The target is a bacterial DUF2007 domain-containing protein. Its binding site is a mostly helical surface on which hydrophobic side chains lie among charged ones.

Target sequence: MEEIVKVAILENEIEAKLLSSLLKEYKIPHFIGTYHDAAYDGIFQTQKGWGFVEAPTYYKSQILDILSDIRKGSN

Starting sequence of the 93-residue minibinder: SVRKLERLAKKAEQIVRKYFPHSKYKPNFMKLVNYAKYKIRRSAKTPEAMAEILKLIRIVAKIIIEFLIELAAEGKGEGVEEAIAQAERIINQ

Predicted complex (target, then binder):
């Protein structure tokens, strides 16, 4: 079973919704969470955004490529 | 064709500007529309690329519908039915 890794921090709800929809279209397993309702551990992380995407390691580079493309166009 | 894709992206923008001119979600909608326009400009060169861009435009329209439903649930849904119908026409292209 492939390890599930945190692939990226998501900067806003829009890139998260778009990324999720594209990953679903490509049938890429993933999880998107938000820090708004985060009851994660008691460890505070200084790198904060809207949320994060996790996925099996196999898909990490593909997801990063898609996210990079979204970020180039959404500004 | 590229002209069809441009017309659909412009229609999505028109829906946002006509039905949500003062919505807290307007900046978010504009980001979606701008991404679609970017993909058309950068990538609309082959039938395969244009088909992928059409899928993207349909995704954008579906997200707009999700936000329309949320807006109606908040009691701010004037024009929602007409806006949904226009977004569905984009999806059906």
């Amino acid at each position: 079973m492939e390890e599930i890794v945190k692939v990226a921090i998501l900067e806003n709800e829009i890139e998260a919704k778009l990324l999720s929809s594209l990953l679903k279209e490509y049938k890429i397993p993933h999880f998107i969470g938000t820090y708004h309702d985060a009851a994660y551990d008691g460890i505070f992380q200084t790198q904060k955004g809207w949320g994060f995407v996790e996925a099996p390691t196999y898909y990490k580079s593909q997801i990063l490529d898609i996210l990079s493309d979204i970020r180039k166009g959404s500004n | 064709s590229v002209r069809k894709l441009e017309r659909l992206a412009k229609k999505a923008e028109q829906i946002v500007r006509k039905y949500f001119p003062h919505s807290k979600y307007k900046p978010n909608f504009m980001k979606l529309v701008n991404y679609a326009k970017y993909k058309i400009r950068r990538s609309a060169k082959t039938p395969e690329a244009m088909a992928e861009i059409l899928k993207l435009i349909r995704i954008v329209a579906k997200i707009i519908i999700e936000f329309l439903i949320e807006l109606a649930a908040e009691g701010k849904g004037e024009g929602v039915e007409e806006a949904i119908a226009q977004a569905e026409r984009i999806i059906n292209q």

On the target, Ile14, Leu18, Leu22 and Ile70 supply nonpolar surface, while Glu13, Lys17, Glu25 and Asp69 are among the charges. The binder faces this site with helices 2 and 3. All structures are computed, and whether an edit strengthens, weakens or maintains binding is likewise predicted rather than measured. Each trial edits the working design, the best binder so far, and is compared with it.

## Trial 1: positions 35 and 55

The pair p.Tyr35Leu/p.Lys55Tyr comes out far behind in the prediction. In the starting design, Tyr35 on helix 2 rests against target Leu18, Asp69, Ile70 and Gly73 and hydrogen-bonds to Asp69, while Lys55 on helix 3 forms a salt bridge with target Glu25. The edits remove both the hydroxyl and the charge, and the variant cannot be placed reliably on the target. Either edit could be responsible.

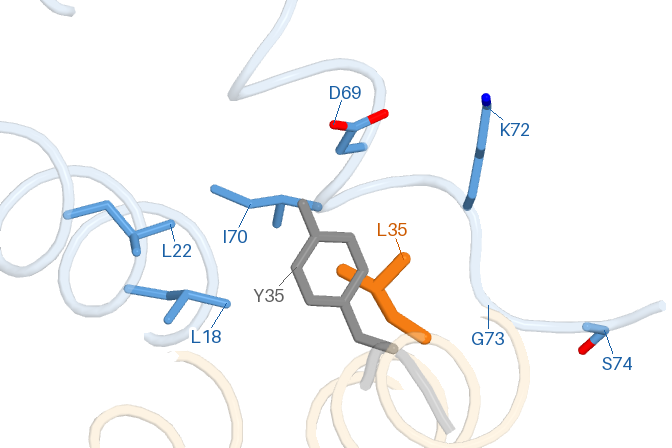
The edit p.Tyr35Leu near target Leu18, Asp69 and Ile70, with the old side chain gray, the new one orange and target residues blue. Throughout, dashed lines are the polar contacts of just the one model drawn; the text counts only contacts that most of the models share.

## Trial 2: position 35

With p.Tyr35Lys alone, predicted binding is much weaker. Lysine could in principle pair with target Asp69, but no dependable bound arrangement emerges. A flexible, charged chain is probably a poor substitute for a ring that covers target Leu18 and Ile70 while also supplying a hydrogen bond.

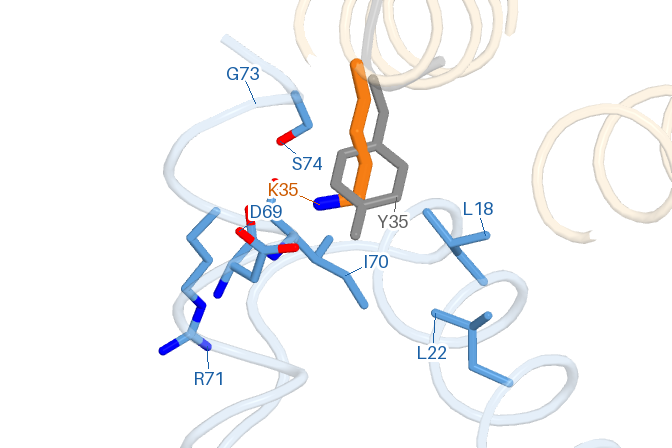
The p.Tyr35Lys variant laid onto the earlier design's pose, near target Leu18, Asp69 and Ile70.

## Trial 3: position 51

The edit p.Ala51Glu leaves predicted binding about the same and is not kept. Neither side chain at this helix 3 position makes steady contact with the target, which may explain why the charge is tolerated. Binder Ile59 gains a contact with target Leu22, without evident benefit.

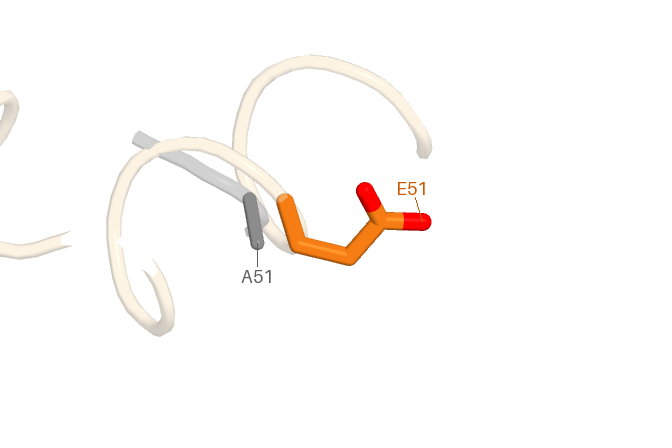
The edit p.Ala51Glu, with no target residue close enough to draw.

## Trial 4: position 56

The predicted effect of p.Leu56Phe is strongly negative. Leu56 on helix 3 only grazes target Leu18, yet with phenylalanine the binder's placement becomes uncertain. So slight a contact does not explain the loss; the larger ring may crowd the interface or disturb the binder's own packing.

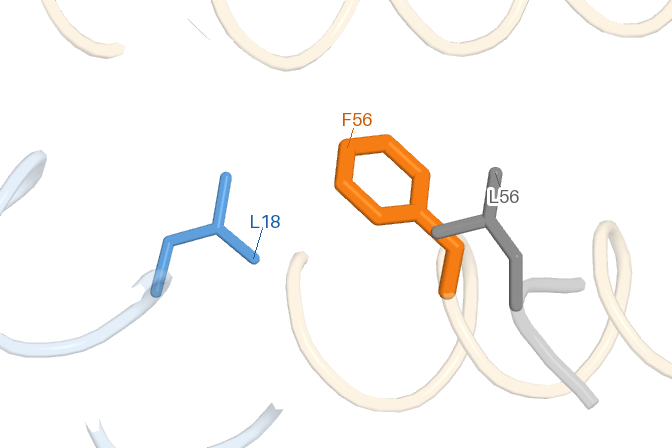
The edit p.Leu56Phe beside target Leu18.

## Trial 5: positions 63 and 67

Predicted binding is far weaker with p.Ile63Gln/p.Phe67Asn. Both original helix 3 residues lie against target Lys17, whose long hydrocarbon stem can act as a nonpolar surface. With polar amides in their place, no convincing complex forms in the model. Lost hydrophobic packing is a likely cause, though the two edits cannot be separated.

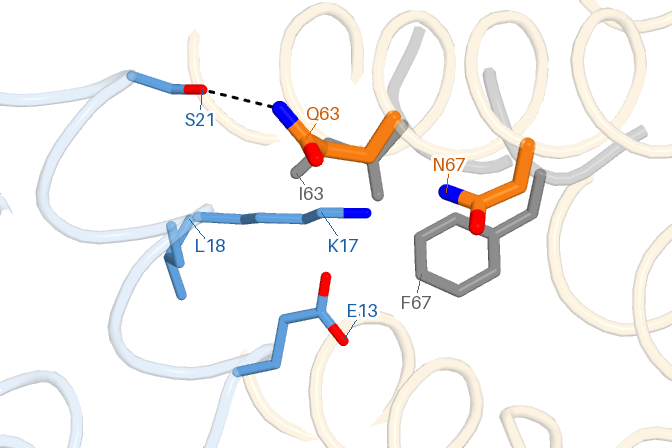
The edits p.Ile63Gln/p.Phe67Asn near target Glu13, Lys17, Leu18 and Ser21.

## Trial 6: position 32

The p.Leu32Lys variant falls far behind in the prediction. Leu32 on helix 2 meets target Ile14, a pairing of aliphatic side chains, whereas the lysine variant has no well-defined position on the target. The cost of burying a charge against this hydrophobic patch plausibly accounts for the result.

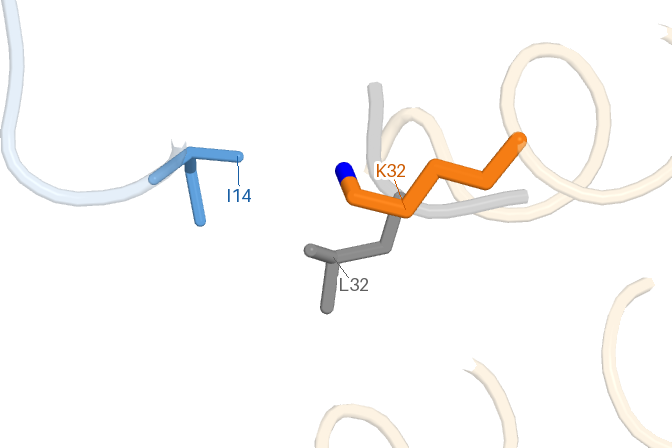
The p.Leu32Lys variant laid onto the earlier design's pose, beside target Ile14.

## Trial 7: positions 31 and 35

Together, p.Lys31Asn/p.Tyr35Gln have a negative predicted effect, so the starting sequence remains the working design. Lys31 on helix 2 only brushes target Asn12 and Ser74, and the variant's bound arrangement is too uncertain to read. Glutamine can hydrogen-bond but lacks tyrosine's broad ring. That loss would agree with trial 2, although the edit at 31 may also contribute.

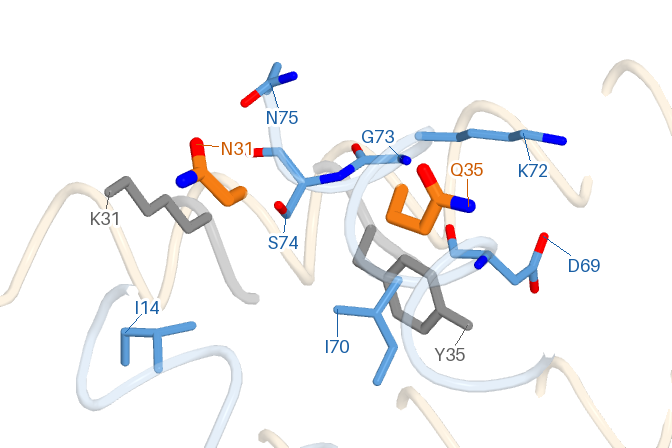
The p.Lys31Asn/p.Tyr35Gln variant laid onto the earlier design's pose, near target Ile14, Asp69, Ile70 and Ser74.

## Trial 8: position 67

The edit p.Phe67Met comes out ahead in the prediction and enters the working design. On helix 3, phenylalanine leans on target Lys17, while methionine contacts target Ile14 instead. Its flexible chain may fit that hydrophobic surface more easily in this setting. The variant also brings binder Glu70 near target Glu13, a pairing of like charges.

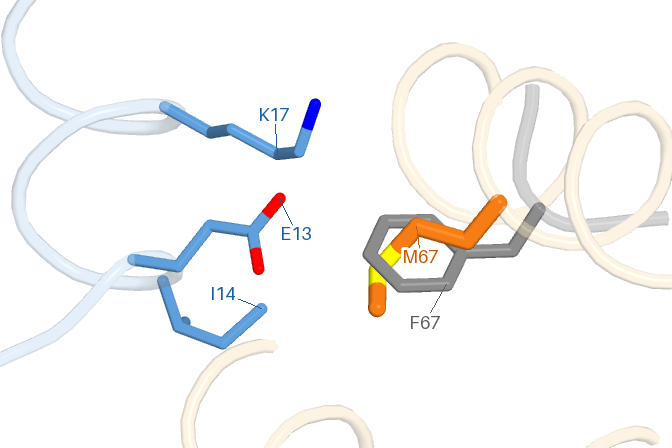
The edit p.Phe67Met among target Glu13, Ile14 and Lys17.

## Trial 9: positions 21 and 70

With p.Pro21Ala/p.Glu70Arg, predicted binding is stronger, and both edits are carried forward. Glu70 on helix 3 forms a salt bridge with target Lys17 but sits near target Glu13. Arginine reverses this, bridging to Glu13 while lying near the positive Lys17. Binder Lys31 and Asn34 also gain hydrogen bonds to target Ser74. Loop position 21 has no steady target contact in either form, so the charge reversal is the more direct explanation, but it is not tested alone.

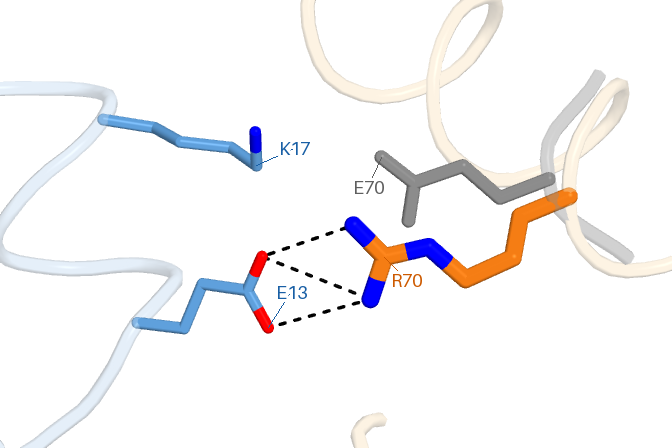
The edit p.Glu70Arg with target Glu13 and Lys17.

## Trial 10: position 70

The predicted effect of p.Arg70Lys is roughly neutral, and arginine stays. Lysine preserves the salt bridge to target Glu13 and avoids the close approach to target Lys17, while binder Glu66 loses its packing against that lysine. Either positive side chain appears to serve here.

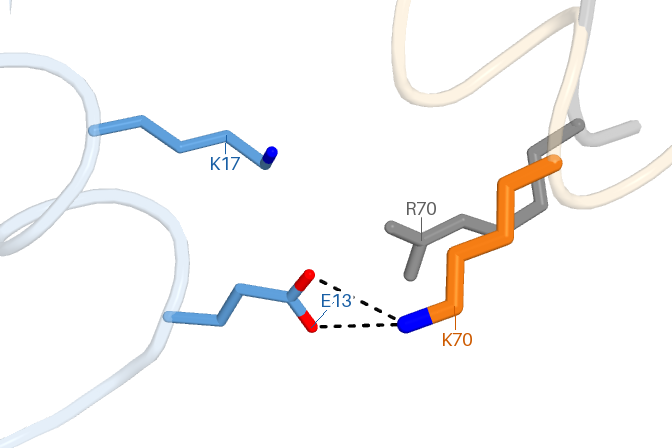
The edit p.Arg70Lys with target Glu13 and Lys17.

## Trial 11: position 52

The edit p.Glu52Met has a positive predicted effect and is adopted. Glu52 on helix 3 scarcely reaches target Tyr26, whereas methionine settles against both Glu25 and Tyr26 of the target. Binder Tyr38 and Lys55 gain packing with target Asp69 and Glu25, respectively. The benefit probably reflects added nonpolar contact, and perhaps the removal of a negative charge near an acidic target residue.

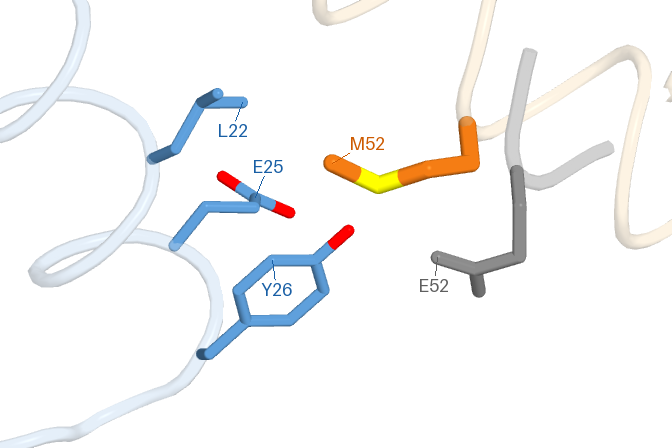
The edit p.Glu52Met near target Leu22, Glu25 and Tyr26.

## Trial 12: position 38

Predicted binding is weaker with p.Tyr38Thr. Tyr38 on helix 2 hydrogen-bonds to target Asp69 and lies against it and target Gly73; the shorter threonine keeps only a glancing contact with Gly73. Binder Tyr35 also loses its hydrogen bond to Asp69 and its contact with Gly73, and binder Asn34 its bond to the backbone of target Ser74. The tyrosine thus seems to steady its neighbours as well.

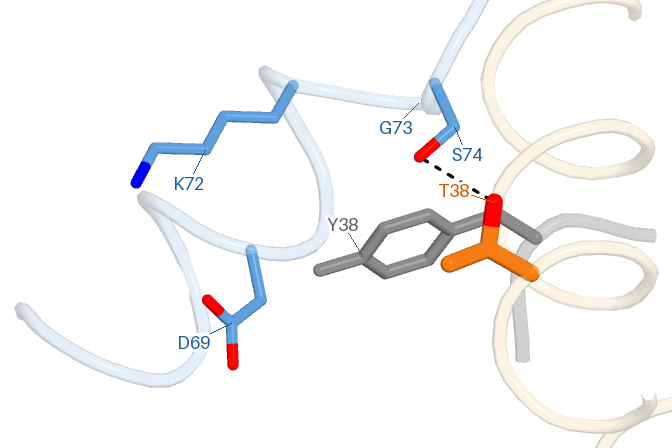
The edit p.Tyr38Thr near target Asp69, Lys72, Gly73 and Ser74.

## Trial 13: positions 31 and 32

The pair p.Lys31Arg/p.Leu32Phe comes out far behind in the prediction. Lys31 touches target Ser74 and shares a backbone hydrogen bond with it, while arginine bonds to the backbone of target Arg71. Phenylalanine, like leucine, contacts target Ile14 and Leu18. Despite new contacts elsewhere, binder Tyr35 loses its packing against target Leu18 and its hydrogen bond to target Asp69, and binder Asn34 its bond to target Ser74. One or both larger side chains may displace helix 2.

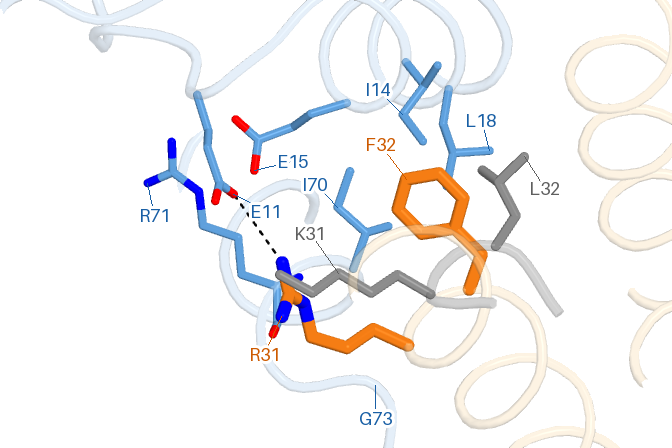
The edits p.Lys31Arg/p.Leu32Phe near target Ile14, Leu18, Ile70 and Arg71.

## Trial 14: positions 29 and 32

The pair p.Phe29Leu/p.Leu32Ile gives stronger predicted binding and joins the working design. On helix 2, Phe29 contacts target Ile14 and Phe44, while leucine keeps only Ile14. Ile32 meets target Ile14 and Leu18, as Leu32 does. Binder Asn34 loses its hydrogen bond to target Ser74, and binder Tyr38 its packing against target Asp69. These contacts do not explain the gain, and neither edit can be credited alone.

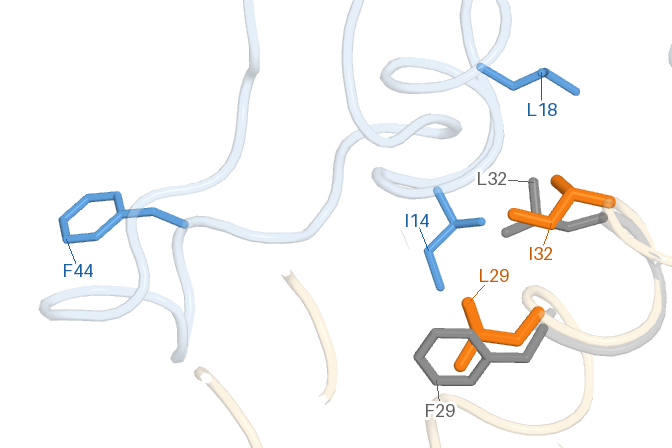
The edits p.Phe29Leu/p.Leu32Ile near target Ile14, Leu18 and Phe44.

## Trial 15: position 63

For p.Ile63Lys, the predicted effect is large and negative. Ile63 nestles against target Lys17 and Leu18, and its replacement leaves no trustworthy model of the complex. Lysine would put a positive charge beside both another lysine and a hydrophobic residue. Together with trial 5, this suggests that the position needs a nonpolar side chain.

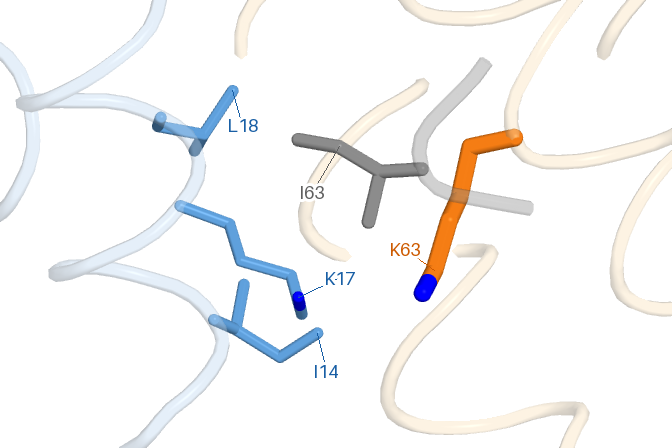
The edit p.Ile63Lys near target Ile14, Lys17 and Leu18.

## Trial 16: positions 28 and 67

The p.Asn28Asp/p.Met67Phe variant comes out about level in the prediction and is not kept. On helix 2, aspartate retains asparagine's contacts with target Asn12 and Ile14. Phenylalanine now reaches target Glu13 and Lys17 as well as Ile14, methionine's partner. Keeping Ile14 may explain why phenylalanine shows no disadvantage here, unlike in trial 8, but the two edits could also offset each other.

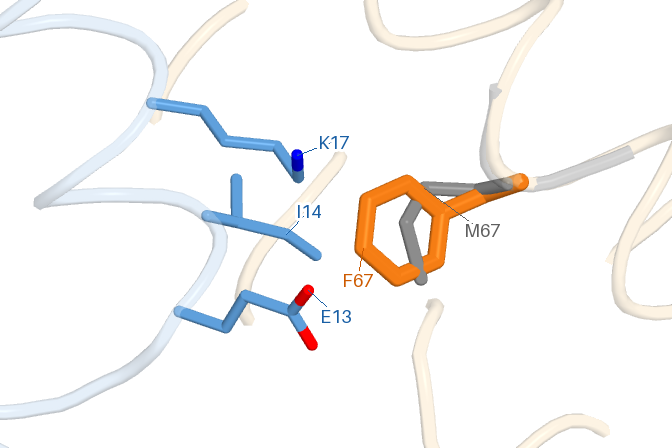
The edit p.Met67Phe among target Glu13, Ile14 and Lys17.

## Trial 17: positions 35 and 63

With p.Tyr35Ser/p.Ile63Trp, predicted binding is much weaker. The variant cannot be positioned with confidence. Serine is probably too small to span target Leu18, Asp69, Ile70 and Gly73 as tyrosine does, and tryptophan may overfill isoleucine's place against target Lys17 and Leu18. Their separate contributions are unknown.

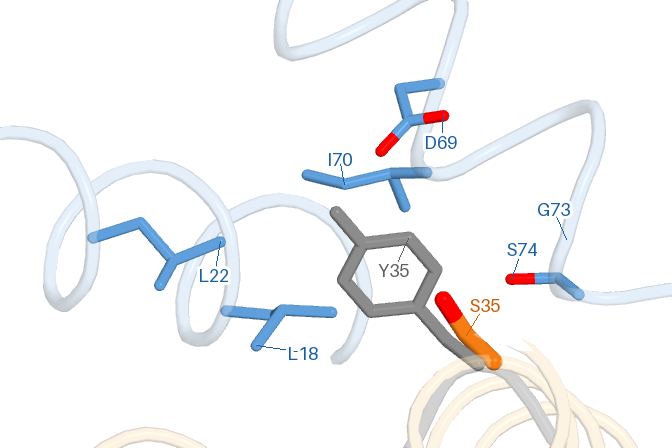
The edit p.Tyr35Ser near target Leu18, Asp69, Ile70 and Gly73, with the variant laid onto the earlier design's pose.

## Trial 18: position 89

Predicted binding is essentially unchanged by p.Arg89Glu, which is not carried forward. Neither residue at this helix 4 position engages the target steadily, so the charge reversal presumably has little bearing on the interface.

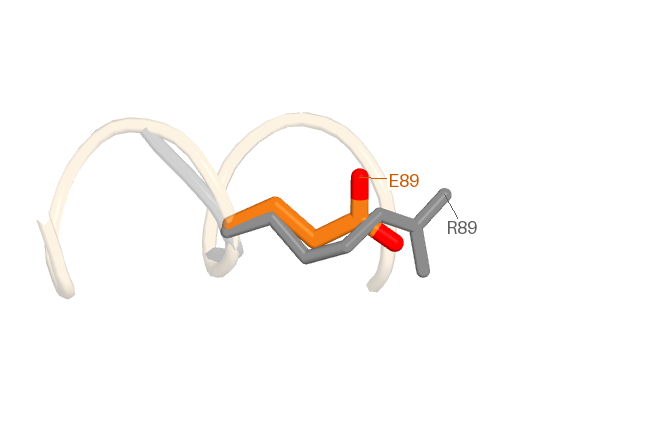
The edit p.Arg89Glu, with no target residue near enough to show.

## The final design and its interface

The best design overall is the one from trial 14, which comes out far ahead of the start in the prediction and has a confidently modelled interface. It carries p.Pro21Ala/p.Phe29Leu/p.Leu32Ile/p.Glu52Met/p.Phe67Met/p.Glu70Arg.

Final sequence: SVRKLERLAKKAEQIVRKYFAHSKYKPNLMKIVNYAKYKIRRSAKTPEAMAMILKLIRIVAKIIIEMLIRLAAEGKGEGVEEAIAQAERIINQ

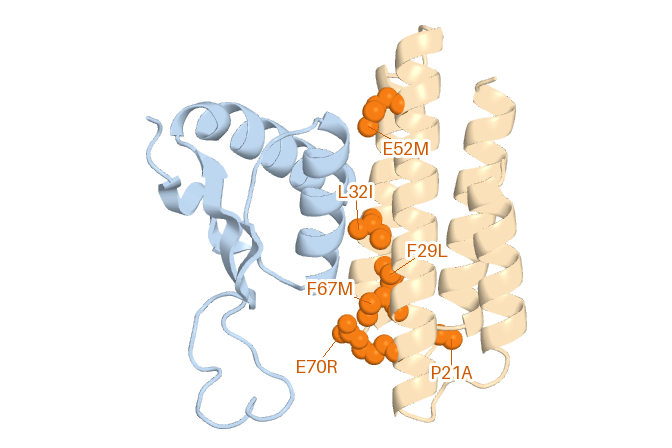
The whole final complex, with the target pale blue, the binder pale orange and side chains that differ from the start as orange spheres.

The predictions favor a binder that covers target Ile14, Leu18 and the stem of Lys17 with medium-sized nonpolar side chains, here Leu29, Ile32, Ile63 and Met67, although phenylalanine at 67 is tolerated in one combination. They also favor tyrosines at binder positions 35 and 38, which combine ring packing with hydrogen bonds to target Asp69. Methionine at 52 extends the contact to target Glu25 and Tyr26.

Around this core, the favored design matches charges: binder Lys39 with target Asp69, binder Lys55 with target Glu25, binder Glu66 with target Lys17, and arginine at binder position 70 with target Glu13, where lysine does about as well.

The predictions argue against lysine at binder positions 32, 35 or 63, against trading either interface tyrosine for a smaller residue, and against phenylalanine at 56. Bulky aromatics at 32 and 63 and polar amides at 63 and 67 also fare poorly, though only paired edits test them. The charge changes at 51 and 89, which lack steady target contact, make little predicted difference.